Tuning a minibinder against a Parcubacteria carbonic anhydrase

The target is a carbonic anhydrase from the Parcubacteria group.

Target sequence: MEQHTCKALVLHCIDFRFRKSLAEFLEGKFGDSYDLVSVAGGVKSLVSAIEDNNFILEQIRISNKLHKPEVFILIQHEDCGAYGGSVAFGDFSTEQEAQNQELEKAEAFLKKEFSQPVEKYLAKLSGETIAL

Starting minibinder: QQQQHLSKAEQKKLAKKKKKILKKLEKKLKGVLSPYDVFELAQKNGLNQKNAQQLMKAFVKAQKAKKKAAKAAQ

The predicted pose of the binder on its target:
């Protein structure tokens, strides 16, 4: 009966430059045992004040109901086009802090409805994934 | 001319104005304001990209100072 559960629900961006490094990172943590929601801008889709009907939130609800993930994994990345790229932030210290706060907003949003712990990460162009 | 090099009084006045704008933005948005929100709202309010970026950086610096002061008060 519980054989269709997974360890995690992952939300990250569609950016292909991170596809391999994130797959390796996630497989190292969870093997195949995770649901994946990949959307332009990552958590931007959850924290936008202008989106009244959040399709991405509904995908998370479906994962939660059907697969009961034990943790939510939120990953933003360096040089994200949905945020205007690294150039919009001017330097990496500002970019990291800005993306960290986007992740914190998304965490707060999800905790209004879900009880799972949330882990937050920033993927760098180097292939490194930083815990925030 | 780019007299900005020069009037110390004008530079001080501008810095004070930027501080006031940041405080107003923090209050208007109920304190759930990210650096990226500051960047977007600054451009929406007529600042060019360079000035919006500078304001966002100042916001991040101010947040770090506030967190440091709050931690020291514990």

All structures and binding effects here are predictions from computer-generated interfaces, not measurements.

The first mutant is F39→P + K57→D + Q63→E. In the starting binder, F39 grazes target A88, K57 rests on target G90 and forms a salt bridge with D91, and Q63 hydrogen-bonds to target Q101. The combination is predicted to weaken binding greatly, and no reliable bound structure emerges. Proline may disrupt the binder's helix 2, and aspartate may repel target D91, but their effects cannot be separated.

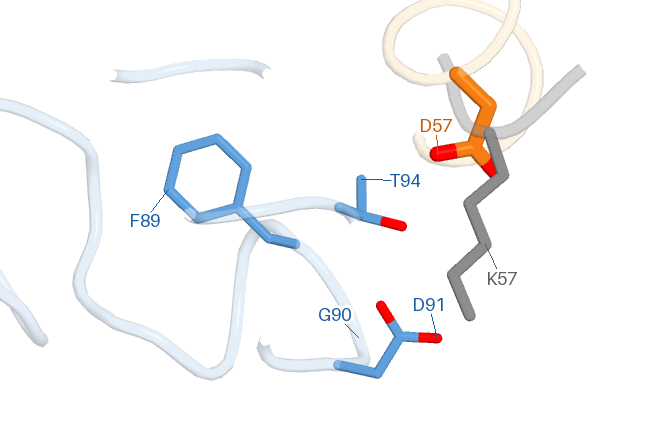
K57→D near target G90 and D91, with the old side chain in gray, the new one in orange and target residues in blue. Throughout, dashed lines are the polar contacts of just the one model drawn; the text counts only contacts that most of the models share.

V60→R replaces a valine in the binder's helix 3 that sits against target E97. The modelled interaction gets much weaker, with no trustworthy placement of the binder. Arginine might seem a natural partner for glutamate, but this position probably lacks room for so long a side chain.

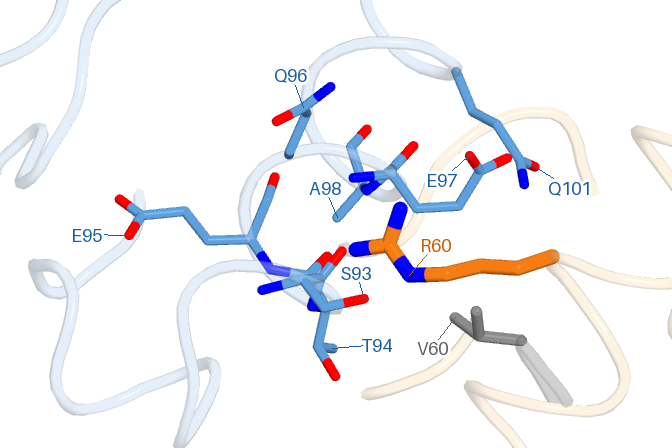
V60→R laid onto the earlier pose, near target T94, E97, A98 and Q101.

In Y36→V + K64→A, the outgoing helix 2 tyrosine lies against target K44, Y83 and F89, while the helix 3 lysine only brushes target S93. The pair is predicted to be beneficial and becomes the incumbent, the design that subsequent mutants build on. V36 touches target Y83 and E102, A64 has no lasting contact, and binder D37 no longer sits close to the like-charged target E102. A smaller residue at 36 may let helix 2 settle more comfortably, though both substitutions could contribute.

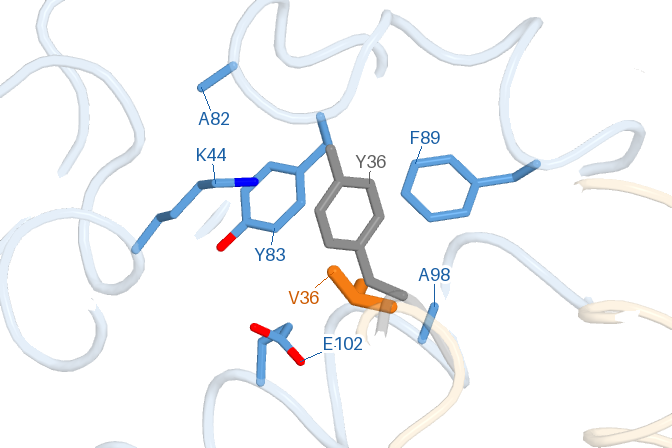
Y36→V among target K44, Y83, F89 and E102.

P35→H + V36→W alters neighbors in helix 2, where proline contacts target A98 and Q101, and valine contacts target Y83 and E102. This is predicted to weaken binding. H35 hydrogen-bonds to target Q101, E102 and K105, and W36 meets target K44, A82 and Y83. However, the binder shifts, breaking the salt bridges from its D37 and E40 to target K105 and K44, respectively. The added bulk seems to cost more than the new contacts repay.

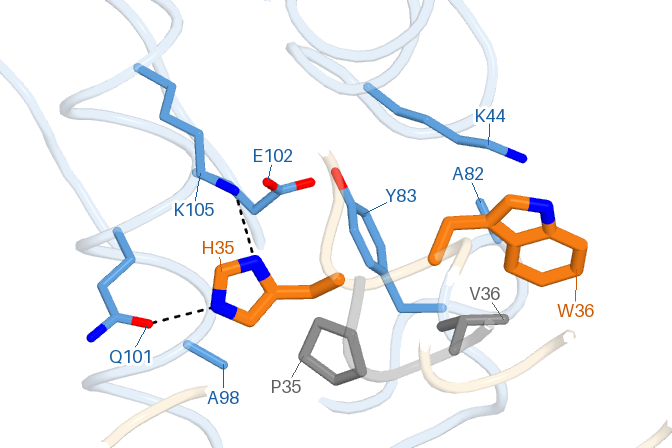
P35→H + V36→W near target Y83, Q101 and E102, with the old binder laid onto the new pose.

L29→Y changes a helix 1 leucine that has no consistent contact with the target. The modelled interaction gets stronger, and Y29 is carried forward. The tyrosine reaches target A49 and the binder repositions, bringing its P35, V36 and D37 against target E102, K44 and S48, respectively, while binder Q53 gives up contacts along target V87 to F89. The benefit may owe as much to this reseating as to the ring itself.

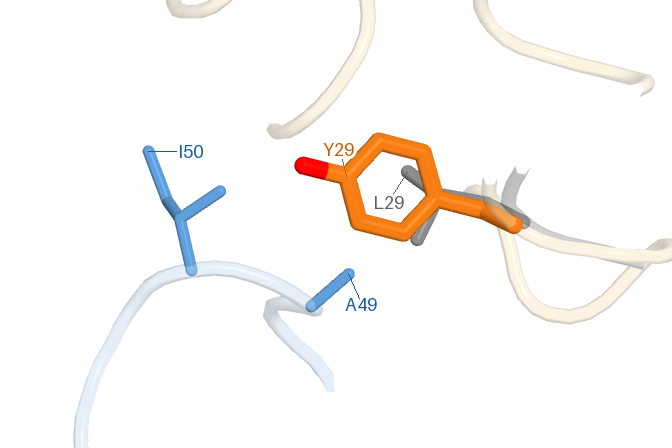
L29→Y beside target A49 and I50, with the old binder laid onto the new pose.

S34→H sits in the loop before helix 2, where serine hydrogen-bonds to target E102 and touches K105. The substitution is predicted to be strongly deleterious. Histidine still bonds to target E102 and also reaches K44 and S48, but the binder moves, separating its Y29 from target A49 and its P35 from target Q101. A small polar side chain apparently makes the bond without displacing its neighbors.

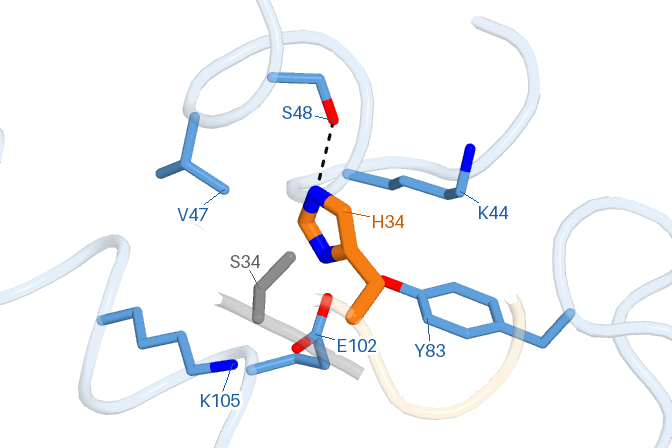
S34→H with target K44, S48, E102 and K105.

L41→F + Q63→M exchanges a helix 2 leucine lying on target I50 and a helix 3 glutamine lying on target Q101. Weaker binding is predicted. F41 keeps the contact with target I50, although binder E40 loses its own, and M63 hardly reaches target Q101. An amide may suit that polar partner better than methionine does, or the ring may crowd helix 2.

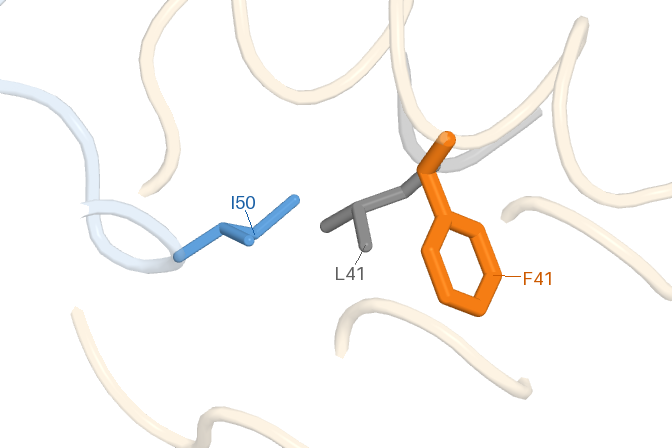
L41→F next to target I50.

P35→A + D37→Q + L41→H lies wholly in helix 2. P35 rests on target Q101 and E102, D37 hydrogen-bonds to target S48 and the A49 backbone, and L41 touches target I50. Together the substitutions are predicted to weaken binding sharply. A35 holds only target E102, Q37 bonds to the target V47 backbone instead, and H41 finds no stable partner. Binder Y29 and E40 also lose target A49 and I50, suggesting that this edge of the interface peels away.

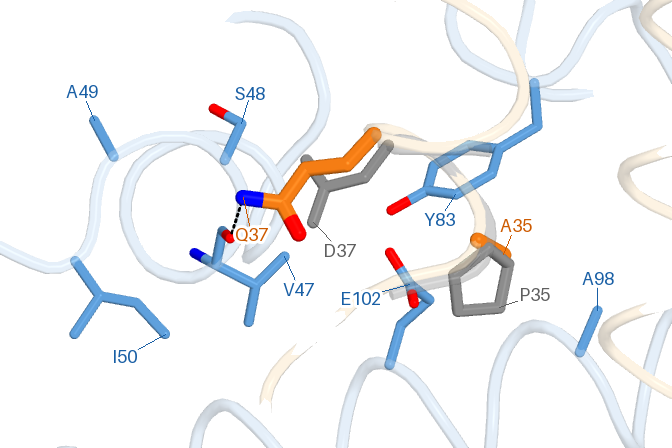
D37→Q and P35→A with target V47, S48, A49 and E102.

In L33→P + V36→G, the loop leucine bonds through its backbone to target K105. The valine leans on target K44 and Y83 and makes a backbone hydrogen bond to target E102. This mutant is predicted to strengthen binding and takes over as incumbent. P33 only skims target K105, while G36 retains its bond. Binder F39 gains contact with target G84, and binder E40 with target K44. Removing the side chain at 36 plausibly lets helix 2 lie closer, although proline may also help by stiffening the loop.

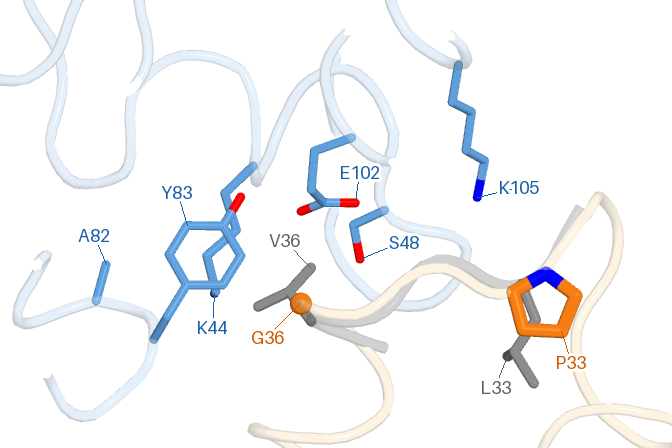
V36→G and L33→P near target K44, Y83, E102 and K105.

K44→V + K57→R replaces the binder's own K44, in helix 2 and just within reach of target I50, and its K57, which touches target F89 and pairs with D91. The modelled interaction weakens. V44 has no regular partner, while R57 stays on target F89 but trades the salt bridge for a bond to the A88 backbone. That trade may be unfavorable, as may the loss of binder D37's hydrogen bond to target S48.

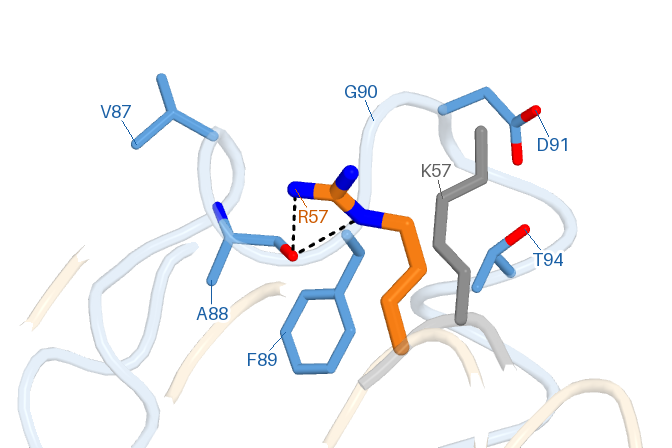
K57→R alongside target A88, F89 and D91.

F39→Y adds a hydroxyl to a helix 2 ring that lies across target loop residues A82, Y83 and G84. The change is predicted to be neutral, so the incumbent stays. Tyrosine covers the same residues, which suggests that the ring does the work and the hydroxyl is merely tolerated.

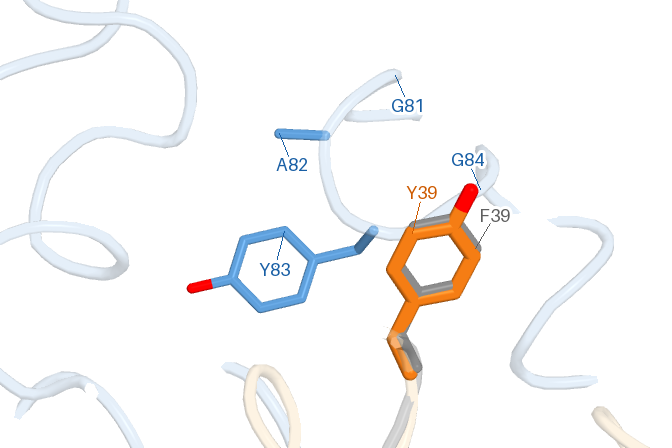
F39→Y against target G81, A82, Y83 and G84.

L25→A + P33→V + F39→Y combines that ring substitution with changes to a helix 1 leucine lacking steady target contact and the loop proline that skims target K105. Predicted binding strengthens, and all three enter the incumbent. Their own contacts hardly change, but binder V32, S34 and M56 now nestle against target K105, E102 and Y83, respectively. Meanwhile, binder Y29 leaves target A49, and binder D37 loses its bonds to target S48 and A49. Since F39→Y alone makes no clear difference, the gain probably involves position 25 or 33, perhaps through an adjustment of the loop.

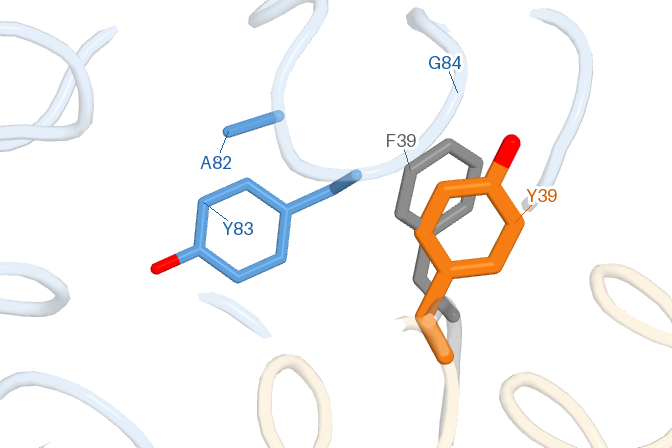
F39→Y with target A82, Y83 and G84.

A64→K restores the starting lysine where alanine now touches target E97. The modelled interaction is essentially unchanged, and A64 stays. Lysine contacts the same glutamate without forming a salt bridge, so its charge seems to add little. This also hints that the earlier gain from Y36→V + K64→A comes mainly from position 36.

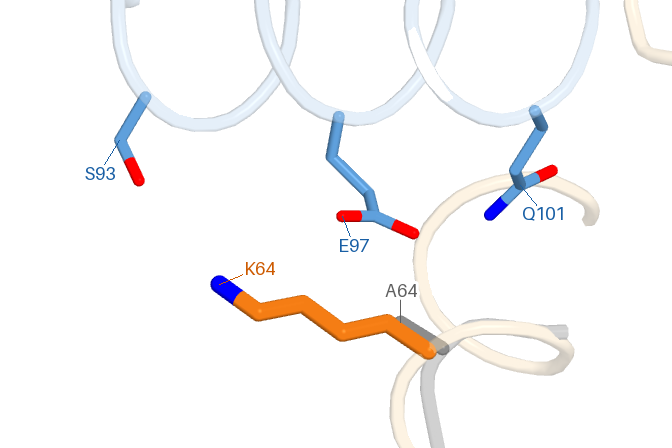
A64→K near target S93, E97 and Q101.

S34→N + G36→W + E40→W replaces the serine and glycine that hydrogen-bond to target E102, along with a helix 2 glutamate salt-bridged to target K44. The set is predicted to be highly deleterious and yields no dependable pose. With no contacts to inspect, crowding near target E102 and removal of the charge pair are only plausible explanations.

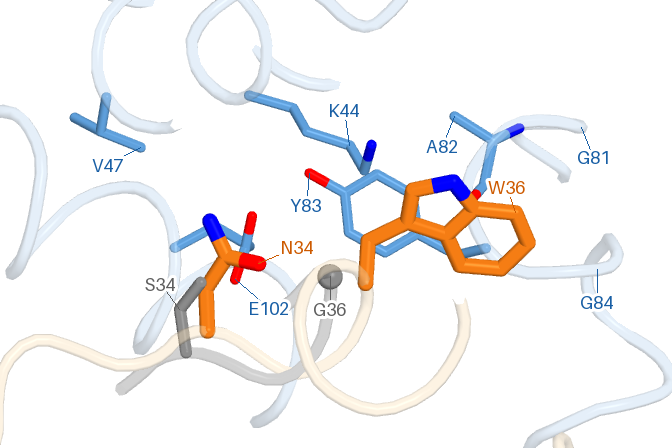
G36→W and S34→N laid onto the earlier pose, near target K44, Y83 and E102.

M56→V + Q63→N shortens two helix 3 side chains: the methionine spanning target Y83 and F89, and the glutamine against target Q101. Binding is predicted to weaken. V56 reaches only target F89, and binder K57 loses target T94, although N63 keeps its partner and adds a hydrogen bond to it. The likely cost is that valine cannot bridge both aromatic rings, but neither substitution is tested alone.

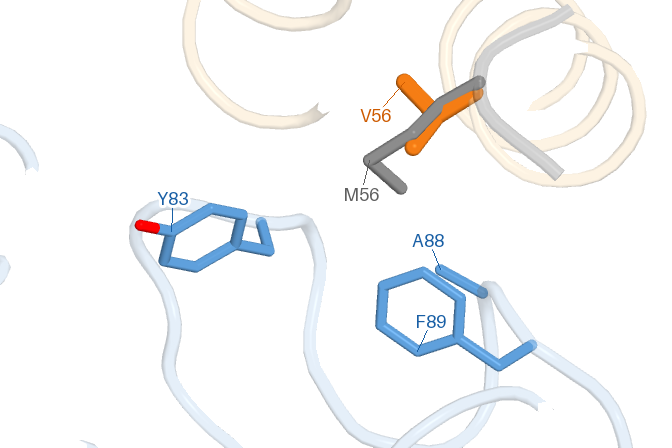
M56→V beside target Y83, A88 and F89.

In P35→I + Q63→K, the original proline fits against target A98, Q101 and E102, and the glutamine also meets target Q101. The modelled interaction becomes far weaker. Both new residues keep those partners, and I35 adds target Y83, so their own contacts do not explain the drop. The cause may lie in the adjoining binder loop, where V32 loses its packing against target K105, and S34 its packing against target E102 and K105.

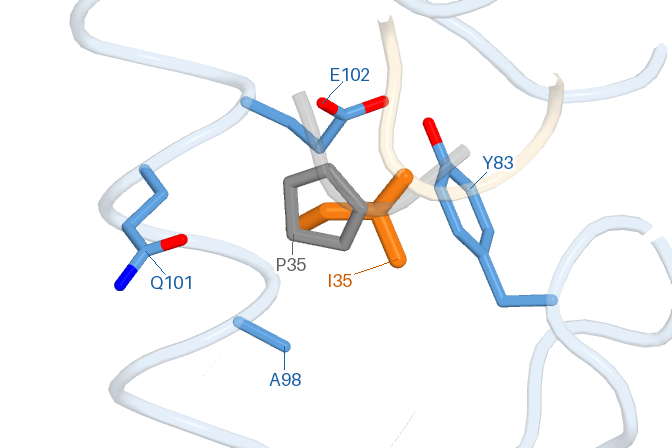
P35→I among target Y83, A98, Q101 and E102.

V60→M + A64→D changes binder residues facing a target helix. V60 touches target E97 and A98 and bonds through its backbone to Q101, while A64 rests on target E97. A large loss of binding is predicted. M60 extends to target F89 and T94, D64 has no persistent contact, and binder S34 and P35 no longer sit snugly on target E102. Methionine may wedge the surfaces apart, and target E97 may repel the aspartate.

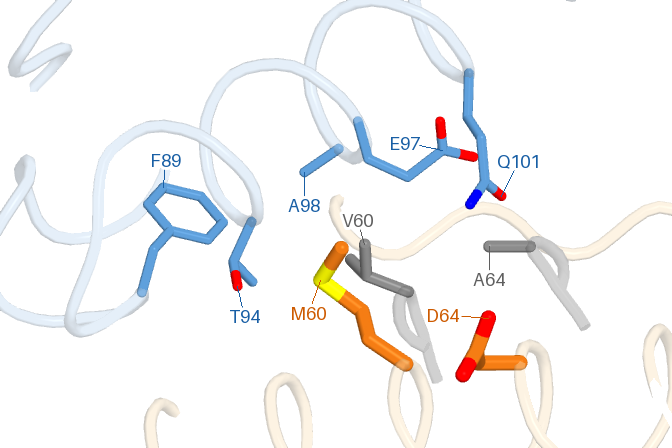
V60→M + A64→D with target F89, T94, E97 and A98.

K28→N + G36→W + K57→W replaces a helix 1 lysine with no regular target partner, the glycine bonded to target E102, and a lysine lying on target F89 and T94. The mutant is predicted to be deleterious. N28 stays unengaged, W36 touches target K44 and Y83, and W57 spreads over target A88 to G90 and T94, bonding to the loop's backbone. Yet binder Y39 loses target A82 and Y83, consistent with bulk at 36 displacing a useful neighbor.

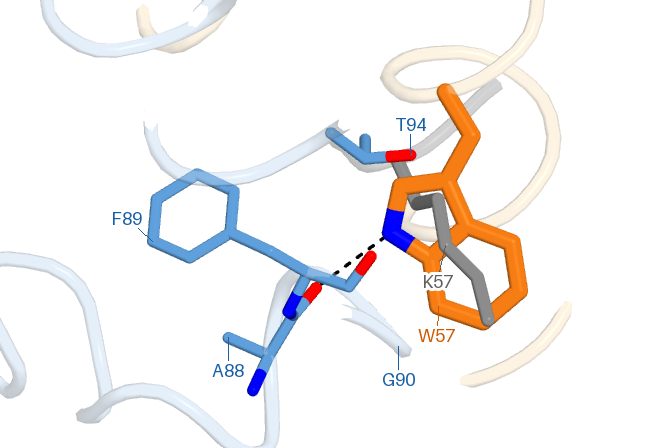
K57→W against target A88, F89, G90 and T94.

V60→M + K67→D alters the valine on target E97 and A98, plus a helix 3 lysine that forms salt bridges with target E97 and E104. The modelled interaction gets much weaker. M60 again reaches target F89 and T94, D67 loses the bridges, and binder S34 and P35 again loosen from target E102. The repeated pattern points toward methionine as a wedge, though reversing a charge beside glutamates probably hurts too.

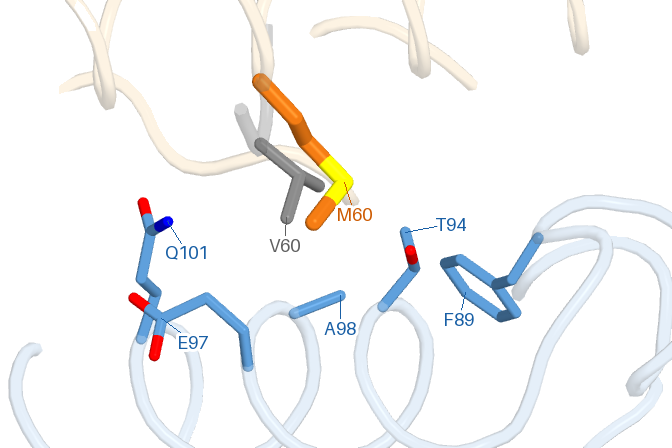
V60→M near target F89, T94, E97 and A98.

The best design overall is the incumbent established by L25→A + P33→V + F39→Y. Relative to the start it carries L25→A + L29→Y + L33→V + Y36→G + F39→Y + K64→A, and it is predicted to bind far more strongly, through a confidently modelled interface.

Final sequence: QQQQHLSKAEQKKLAKKKKKILKKAEKKYKGVVSPGDVYELAQKNGLNQKNAQQLMKAFVKAQAAKKKAAKAAQ

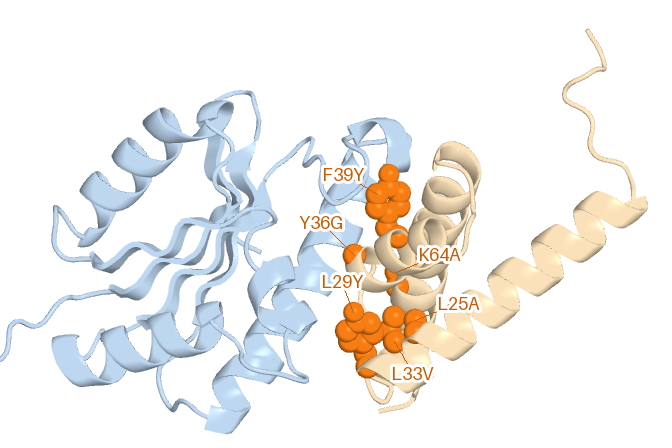
The whole final complex, with the target in pale blue, the binder in pale orange and side chains that differ from the start as orange spheres.

Against this target, the predictions favor compact residues where the binder's loop enters helix 2. Serine at 34 and the backbone of glycine at 36 hydrogen-bond to target E102, with proline at 35 fitted against the same target helix. Beside them, the favored design has phenylalanine or tyrosine at 39 to cover target A82 to G84, and a long, flexible methionine at 56 to span target Y83 and F89. Tyrosine at 29 is predicted to help when introduced, although its contact with target A49 does not persist.

Along helix 3, the models prefer a modest valine at 60 and glutamine at 63, keep lysine at 57 against target F89 and T94, and accept either alanine or lysine at 64. Complementary charges complete the interface: binder D37 with target K105, binder E40 with target K44, and binder K67 with target E97 and E104.

The predictions disfavor bulk at binder positions 34 to 36 and 60, acidic residues on the contact face of helix 3, and proline in the middle of helix 2. Only the penalties at 34 and 60 are seen with single substitutions, so the rest are inferences from combinations. Across the series, a larger side chain often gains contacts while its neighbors lose theirs, and the models tend to favor the residue that lets the whole surface fit.